Reshaping the interface of a minibinder for a reductive aminase-like protein

We start with an 85-residue minibinder that lays its first two helices against a largely helical patch of its target, an NADPH-dependent reductive aminase-like C-terminal domain-containing protein from the Sinorhizobium/Ensifer group.

Here is the target: MASLYDIALLSGMYGLFSGFLHASALVTSAGGKAVDFLPLLLPWIEAMSGTLPDLAGKIDSGMHGRDVVSNIAMQKIALENIVRASEEQGVAPDFMRPMLRLAGDRVDSGGHGDDISAVVEVIRKRK

And here is the starting binder: RRERRRRARKMLKTFREILKAILETLKTKGVPSKSAREALKFLLQEIANYAYAFVKYSDDDDDDDIVFSIKSLIFEILEFLAENR

Co-folded model of the target and the binder:
């Protein structure tokens, strides 16, 4: 389904933009420059993209709790800290709160040891 | 899994360069806020988690050197934060 892939690719792009824009708001609200921060952010994003093949495998298999490097309970704590720091700096945490809620939903359903891939199960409702 | 190990090795090399840049910035510009210090600690924990995971799958002495360098940089950054409160 080529048209479905188009929408999926765009959703990935806007996910990337959301992360970049939020990080830039944090940096610039503290008096930094986005162009000065970007040389740290880009290599970080590249490094984290290296985890996606393994996460995709977990999504396909449904086995989210095997070989987990950073579990969703840790991710929830990190997201809580991001939201708190954002609010303290006057930066709206709108991009981060939905991810925090989804991570929390998985933790609350007993998935605290799962990888972040398990969020797909929360998003993908059965109907 | 040669491809999985190659990706992990590239990731660790990137982490090492990021840590070097962070340490240099701390030494030249300092750590200005409590929230920045806490965010950095979480970033260091993530890097440590991935470095530990890579060691479990590595059978190459060069990979041990990269992981050791990462651990040393993390320790140095943490010492700098503790001493420059």
């Amino acid at each position: 389904m080529a048209s479905l892939y188009d929408i999926a690719l765009l959703s990935g792009m806007y996910g990337l933009f959301s992360g970049f824009l939020h990080a830039s708001a944090l940096v610039t609200s503290a008096g930094g420059k986005a162009v000065d921060f970007l040389p740290l952010l880009l290599p970080w994003i590249e490094a984290m993209s290296g985890t996606l093949p393994d996460l995709a495998g977990k999504i396909d298999s449904g086995m989210h709790g095997r070989d987990v490097v950073s579990n969703i309970a840790m991710q929830k704590i990190a997201l809580e800290n991001i939201v708190r720091a954002s609010e303290e700096q006057g930066v709206a945490p709108d991009f981060m709160r939905p991810m925090l809620r989804l991570a929390g939903d998985r933790v609350d359903s007993g998935g605290h040891g799962d990888d972040i891939s398990a969020v797909v199960e929360v998003i993908r409702k059965r109907k | 899994r040669r491809e999985r190990r190659r990706r992990a090795r590239k990731m660790l090399k990137t982490f090492r360069e990021i840590l070097k840049a962070i340490l240099e910035t701390l030494k030249t510009k300092g750590v200005p806020s409590k929230s920045a210090r806490e965010a950095l600690k979480f970033l260091l924990q993530e890097i440590a988690n991935y470095a530990y995971a890579f060691v479990k799958y590595s059978d190459d002495d060069d990979d041990d050197d990269i992981v050791f360098s990462i651990k040393s940089l993390i320790f140095e950054i943490l010492e700098f934060l503790a001493e420059n409160r």

Every structure and verdict comes from computation, with no affinity actually measured.

The binder gathers F15, I18, L43 and I47 around target W44. Its first helix forms salt bridges to target E46 and D54, while its second reaches from target A85 to the loop carrying V69 and S70. Each variant makes replacements in the best binder so far, which we call the parent sequence.

The change to I18→T, E46→P and Y57→H seems to hurt. In the parent sequence, I18 rests on target P43 and W44, while binder E46 and Y57 hydrogen-bond to target S70 and D67, respectively. The variant cannot be placed reliably, so its contacts are unknown, but proline may well disrupt the second helix.

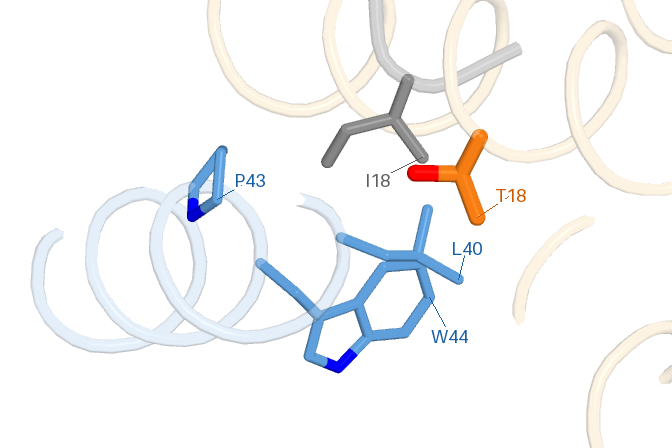
Binder I18→T near target L40, P43 and W44, with the old side chain gray, the new one orange and target residues blue. Only one of the repeated predictions is pictured each time, with dashes for its possible hydrogen bonds; the description keeps to bonds found in a majority of the models.

Compared with the parent sequence, L43→I with E46→F produces roughly equivalent predicted binding. Binder position 43 still touches target W44. The phenylalanine trades a hydrogen bond to target S70 for packing against target W44, M48, S70, M74 and Q75. That broader contact brings no clear gain, so we keep the starting design.

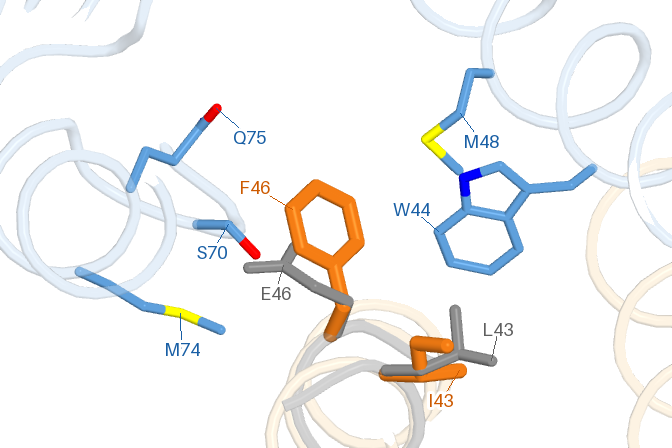
Binder E46→F and L43→I near target W44, M48, S70 and M74.

The variant with R4→K, F42→D and E46→F is predicted to be the stronger binder, and becomes the parent sequence. Binder K4 keeps the salt bridge to target D54, and F46 again spreads over target W44 and M48. Binder D42 leaves target I77, stays on A78 and gains a hydrogen bond to N81. Both the polar pairing and the aromatic packing may contribute.

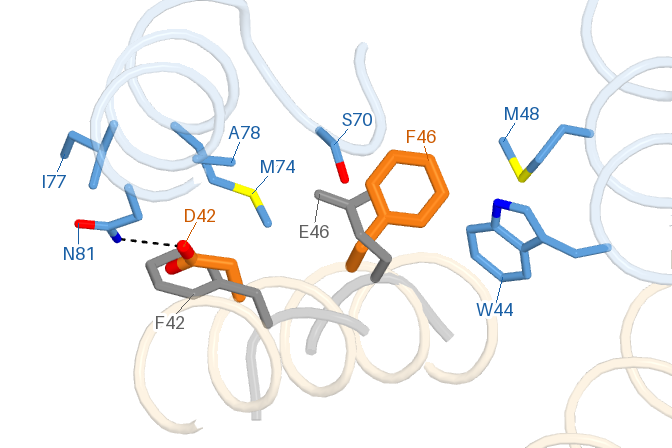
Binder E46→F and F42→D near target W44, M48, A78 and N81.

In silico, K10→F with I18→V should raise affinity, and we carry both forward. Binder position 10 exchanges its salt bridge with target E46 for packing on that residue and A47. The shorter V18 keeps target L40 but eases off W44, and binder A21 now meets L40 too. Perhaps burying nonpolar surface is worth more here than the charge pair.

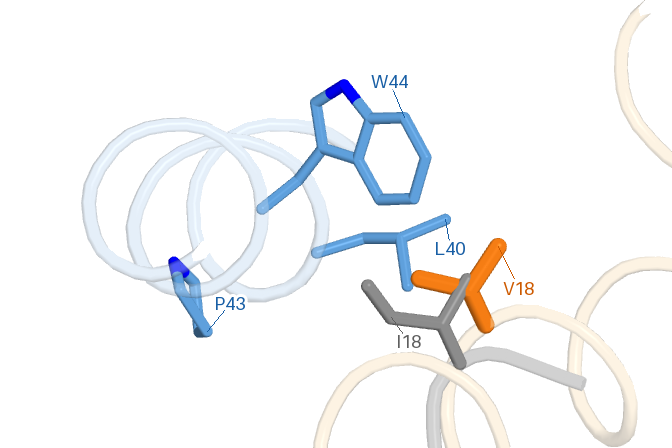
Binder I18→V near target L40, P43 and W44.

If the binder undergoes E17→P and Y50→Q, the complex is expected to form far less readily. Binder position 17 only grazes target L40 either way, while Q50 keeps target V69 but loses T51. Proline lacks the backbone hydrogen that a helix uses for bonding, so the damage may be structural. We keep neither replacement.

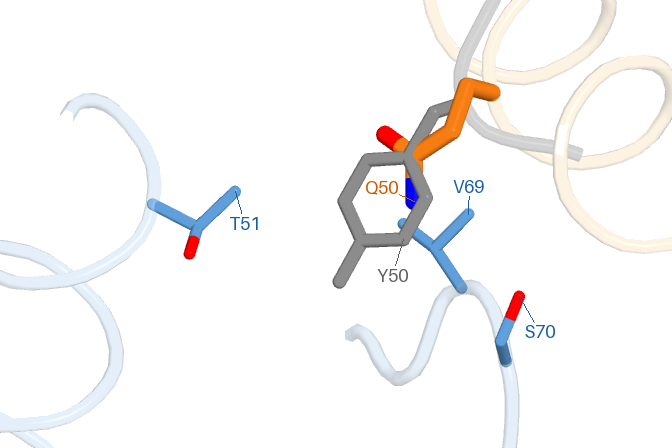
Binder Y50→Q near target T51, V69 and S70.

Making D42→Q and A53→L seems to hurt badly. Binder Q42 still touches target A78 but loses the hydrogen bond to N81. Leucine, like alanine, sits on target V69, yet nearby binder N49 and Y50 lose their respective contacts with target S70 and T51. The extra bulk may be crowding the target's loop.

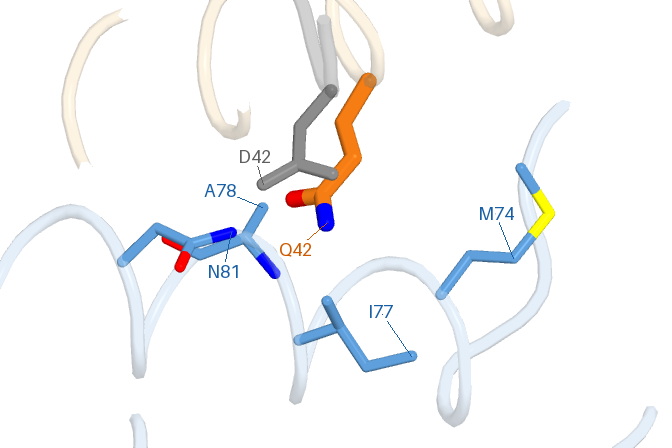
Binder D42→Q near target M74, I77, A78 and N81.

Against the same parent sequence, F15→N with A36→R produces much looser predicted binding. Binder F15 covers target W44 and M48, whereas asparagine hardly reaches W44. Binder position 36 goes from brushing target A85 to hydrogen-bonding with Q89, apparently poor compensation for the lost hydrophobic packing.

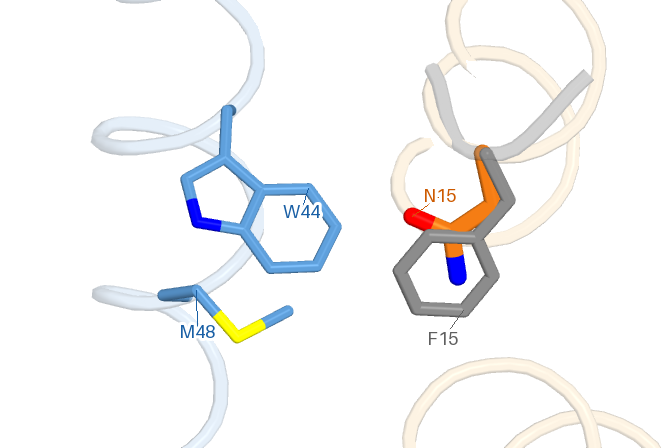
Binder F15→N near target W44 and M48.

The variant carrying A21→E, E38→K and F46→Y is modelled as a far weaker binder. Binder position 21 stays on target L40, now setting a charge against a greasy side chain, and K38 makes fuller contact with target N81. Binder Y46 gains target Q75 but loses W44. Either the misplaced charge or the shifted ring could be responsible, and the parent sequence stands.

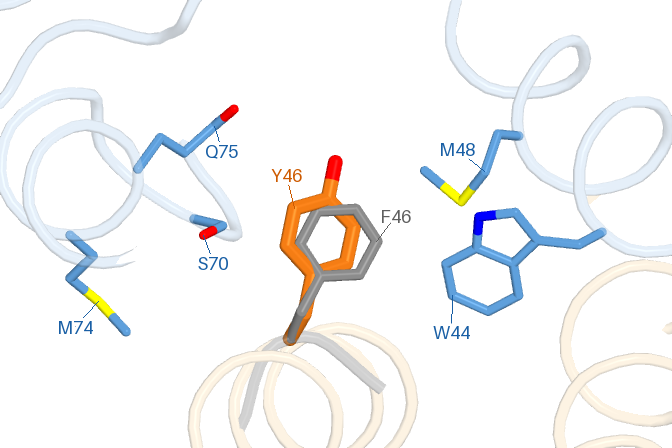
Binder F46→Y near target W44, M48, S70 and Q75.

By computation, T14→V with D42→S should raise affinity, so both join the parent sequence. Valine meets the same target residues as threonine, P43, W44 and A47, with a methyl in place of a hydroxyl, which plausibly suits that nonpolar patch. Serine preserves the packing on target A78 and the hydrogen bond to N81, and binder E38 adds a backbone hydrogen bond with that same asparagine.

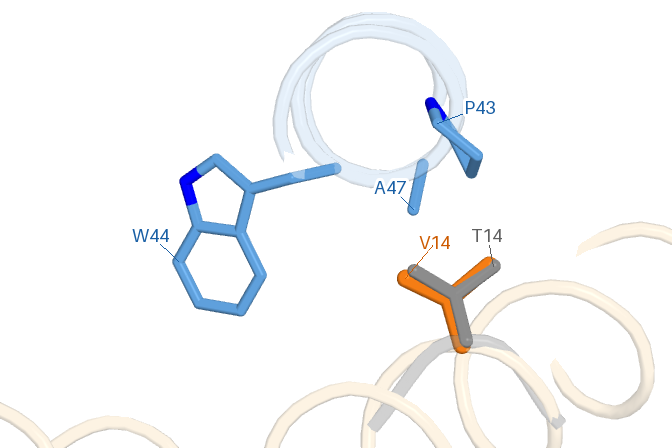
Binder T14→V near target P43, W44 and A47.

With E17→L and A36→I, the complex is predicted to form more readily, and we adopt both. Leucine settles against target L40, which glutamate only skims, making a natural hydrophobic pairing. Binder position 36 remains marginal, brushing target A85 and now Q89. The contacts point toward the leucine, though this variant cannot separate the two.

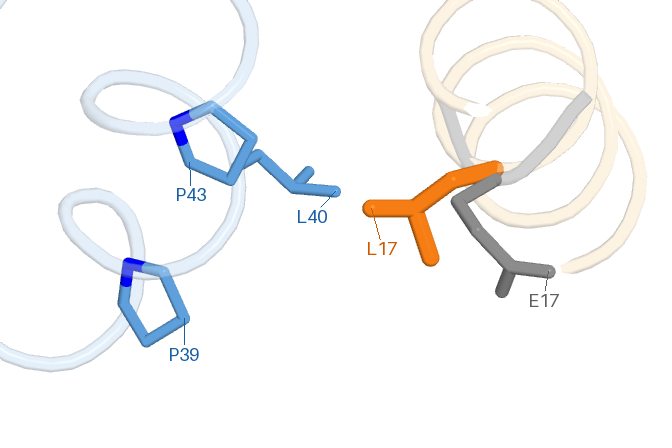
Binder E17→L near target P39, L40 and P43.

Combining M11→V with F15→E seems to do serious harm. Binder V11 keeps target A47 but no longer reaches M48. Binder E15 also abandons target M48 and scarcely meets W44. Once again, a large predicted loss accompanies the uncovering of this hydrophobic surface.

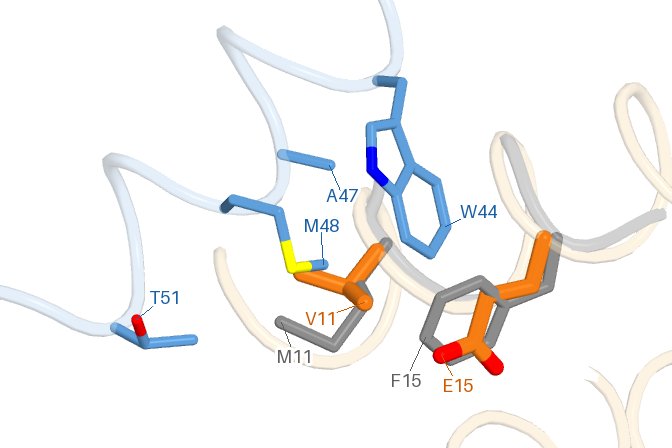
Binder M11→V and F15→E near target W44, A47 and M48.

Relative to the parent sequence, F15→W, E38→F and N49→A produce far looser predicted binding. At stake are binder F15's packing on target W44 and M48, binder E38's backbone bond with target N81, and binder N49's packing on target V69 and M74. No dependable bound arrangement emerges, so contacts cannot tell us the cause.

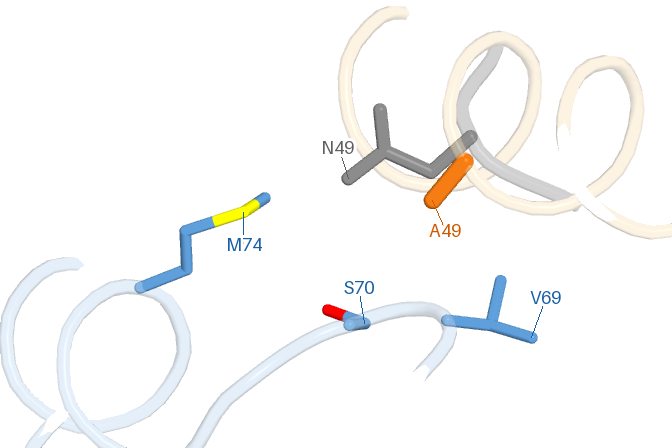
Binder N49→A, laid onto the parent sequence's pose, near target V69, S70 and M74.

Built from the same parent sequence, the I47→F and Y50→H variant is computed to be the weaker binder. Binder position 47 stays on target W44, but neighboring binder F46 loses that contact, perhaps nudged aside by the new ring. The smaller histidine retains target V69 and gives up T51.

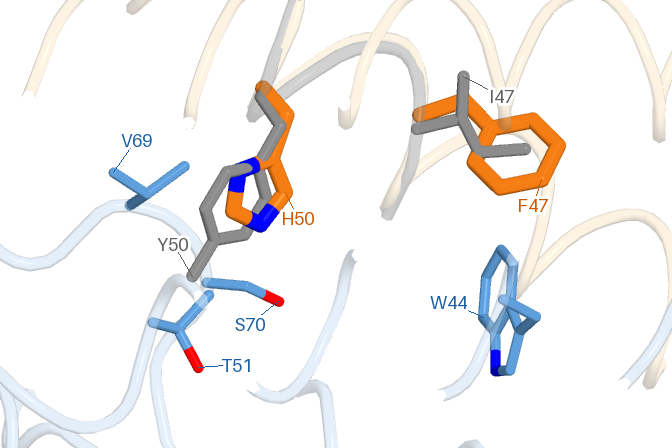
Binder Y50→H and I47→F near target W44, T51 and V69.

In silico, S33→D with S42→F should lower affinity sharply. Where binder S33 only brushes target E88, aspartate brings a like charge close, suggesting repulsion. Binder F42 lies on target I77 and A78, but the hydrogen bonds to target N81 from binder positions 42 and 38 disappear. Neither replacement is kept.

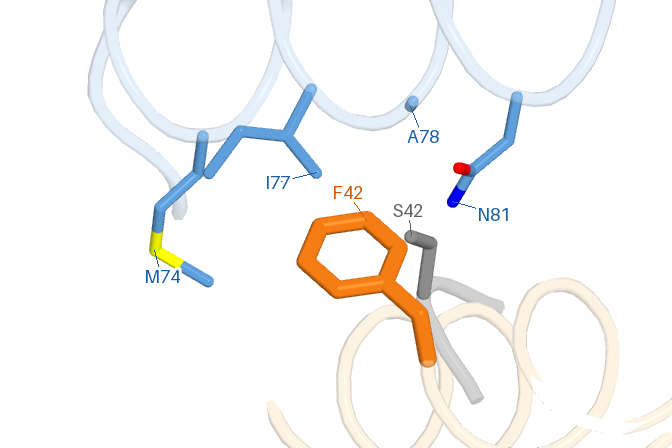
Binder S42→F near target I77, A78 and N81.

If the binder takes S42→W and Y50→Q, the complex is expected to form about as readily, leaving the parent sequence in place. Tryptophan gives up target N81 but packs against M74, I77 and A78 and hydrogen-bonds to the M74 backbone. Binder Q50 again loses target T51. Gains and losses may cancel, and the result suggests that proline is the main problem in the earlier Y50→Q variant.

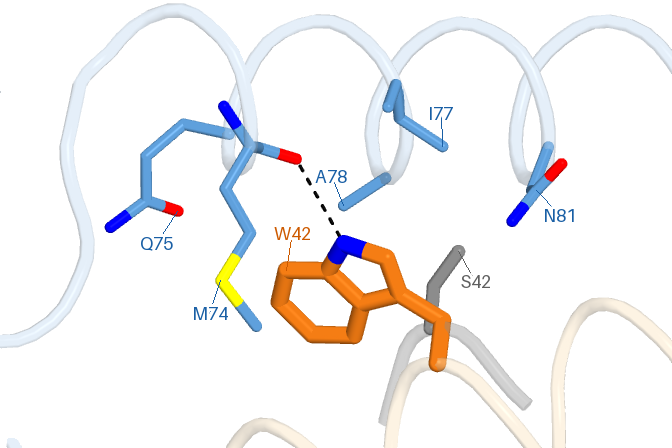
Binder S42→W near target M74, I77, A78 and N81.

The change to V14→T, L17→E and F46→E seems to hurt. Binder T14 keeps valine's partners, but E17 lets go of target L40. Binder E46 regains its hydrogen bond to target S70 at the cost of packing on W44 and M48. Together, these reversions suggest that this face prefers nonpolar partners.

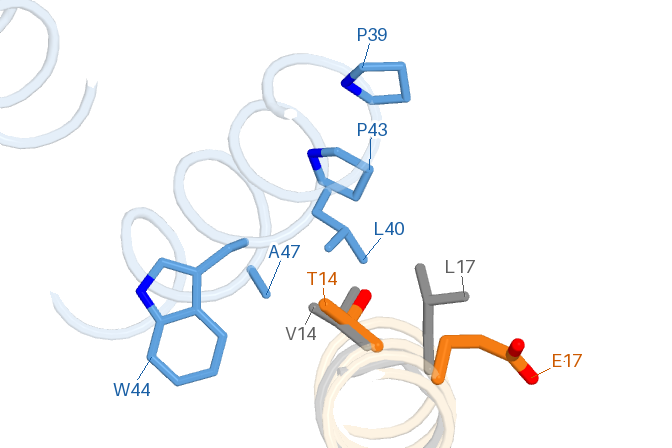
Binder V14→T and L17→E near target L40, P43, W44 and A47.

Our best design is therefore the one completed by E17→L and A36→I, which also differs from the start by R4→K, K10→F, T14→V, I18→V, F42→S and E46→F. It is predicted to bind far better than the starting design, with a confidently modelled interface.

Its sequence is: RREKRRRARFMLKVFRLVLKAILETLKTKGVPSKSIREALKSLLQFIANYAYAFVKYSDDDDDDDIVFSIKSLIFEILEFLAENR

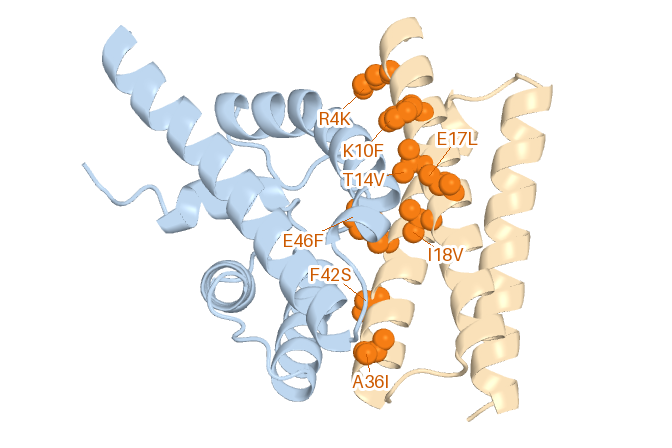
The final complex, with the target pale blue, the binder pale orange and side chains that differ from the start as orange spheres.

So what does this target want? Because replacements come in groups, the lessons for single positions are inferences. The predictions favor hydrophobic cover over target W44, A47 and M48: phenylalanines at binder positions 10, 15 and 46, supported by M11, V14, L43 and I47. They also favor nonpolar binder residues L17 and A21 against target L40, and binder N49, Y50 and a small A53 along target V69. At binder position 42, they favor a short polar side chain that hydrogen-bonds to target N81, although tryptophan appears tolerable with a different bonding partner. They argue against prolines in the contacting helices, polar replacements for binder F15, and a negative charge beside target E88.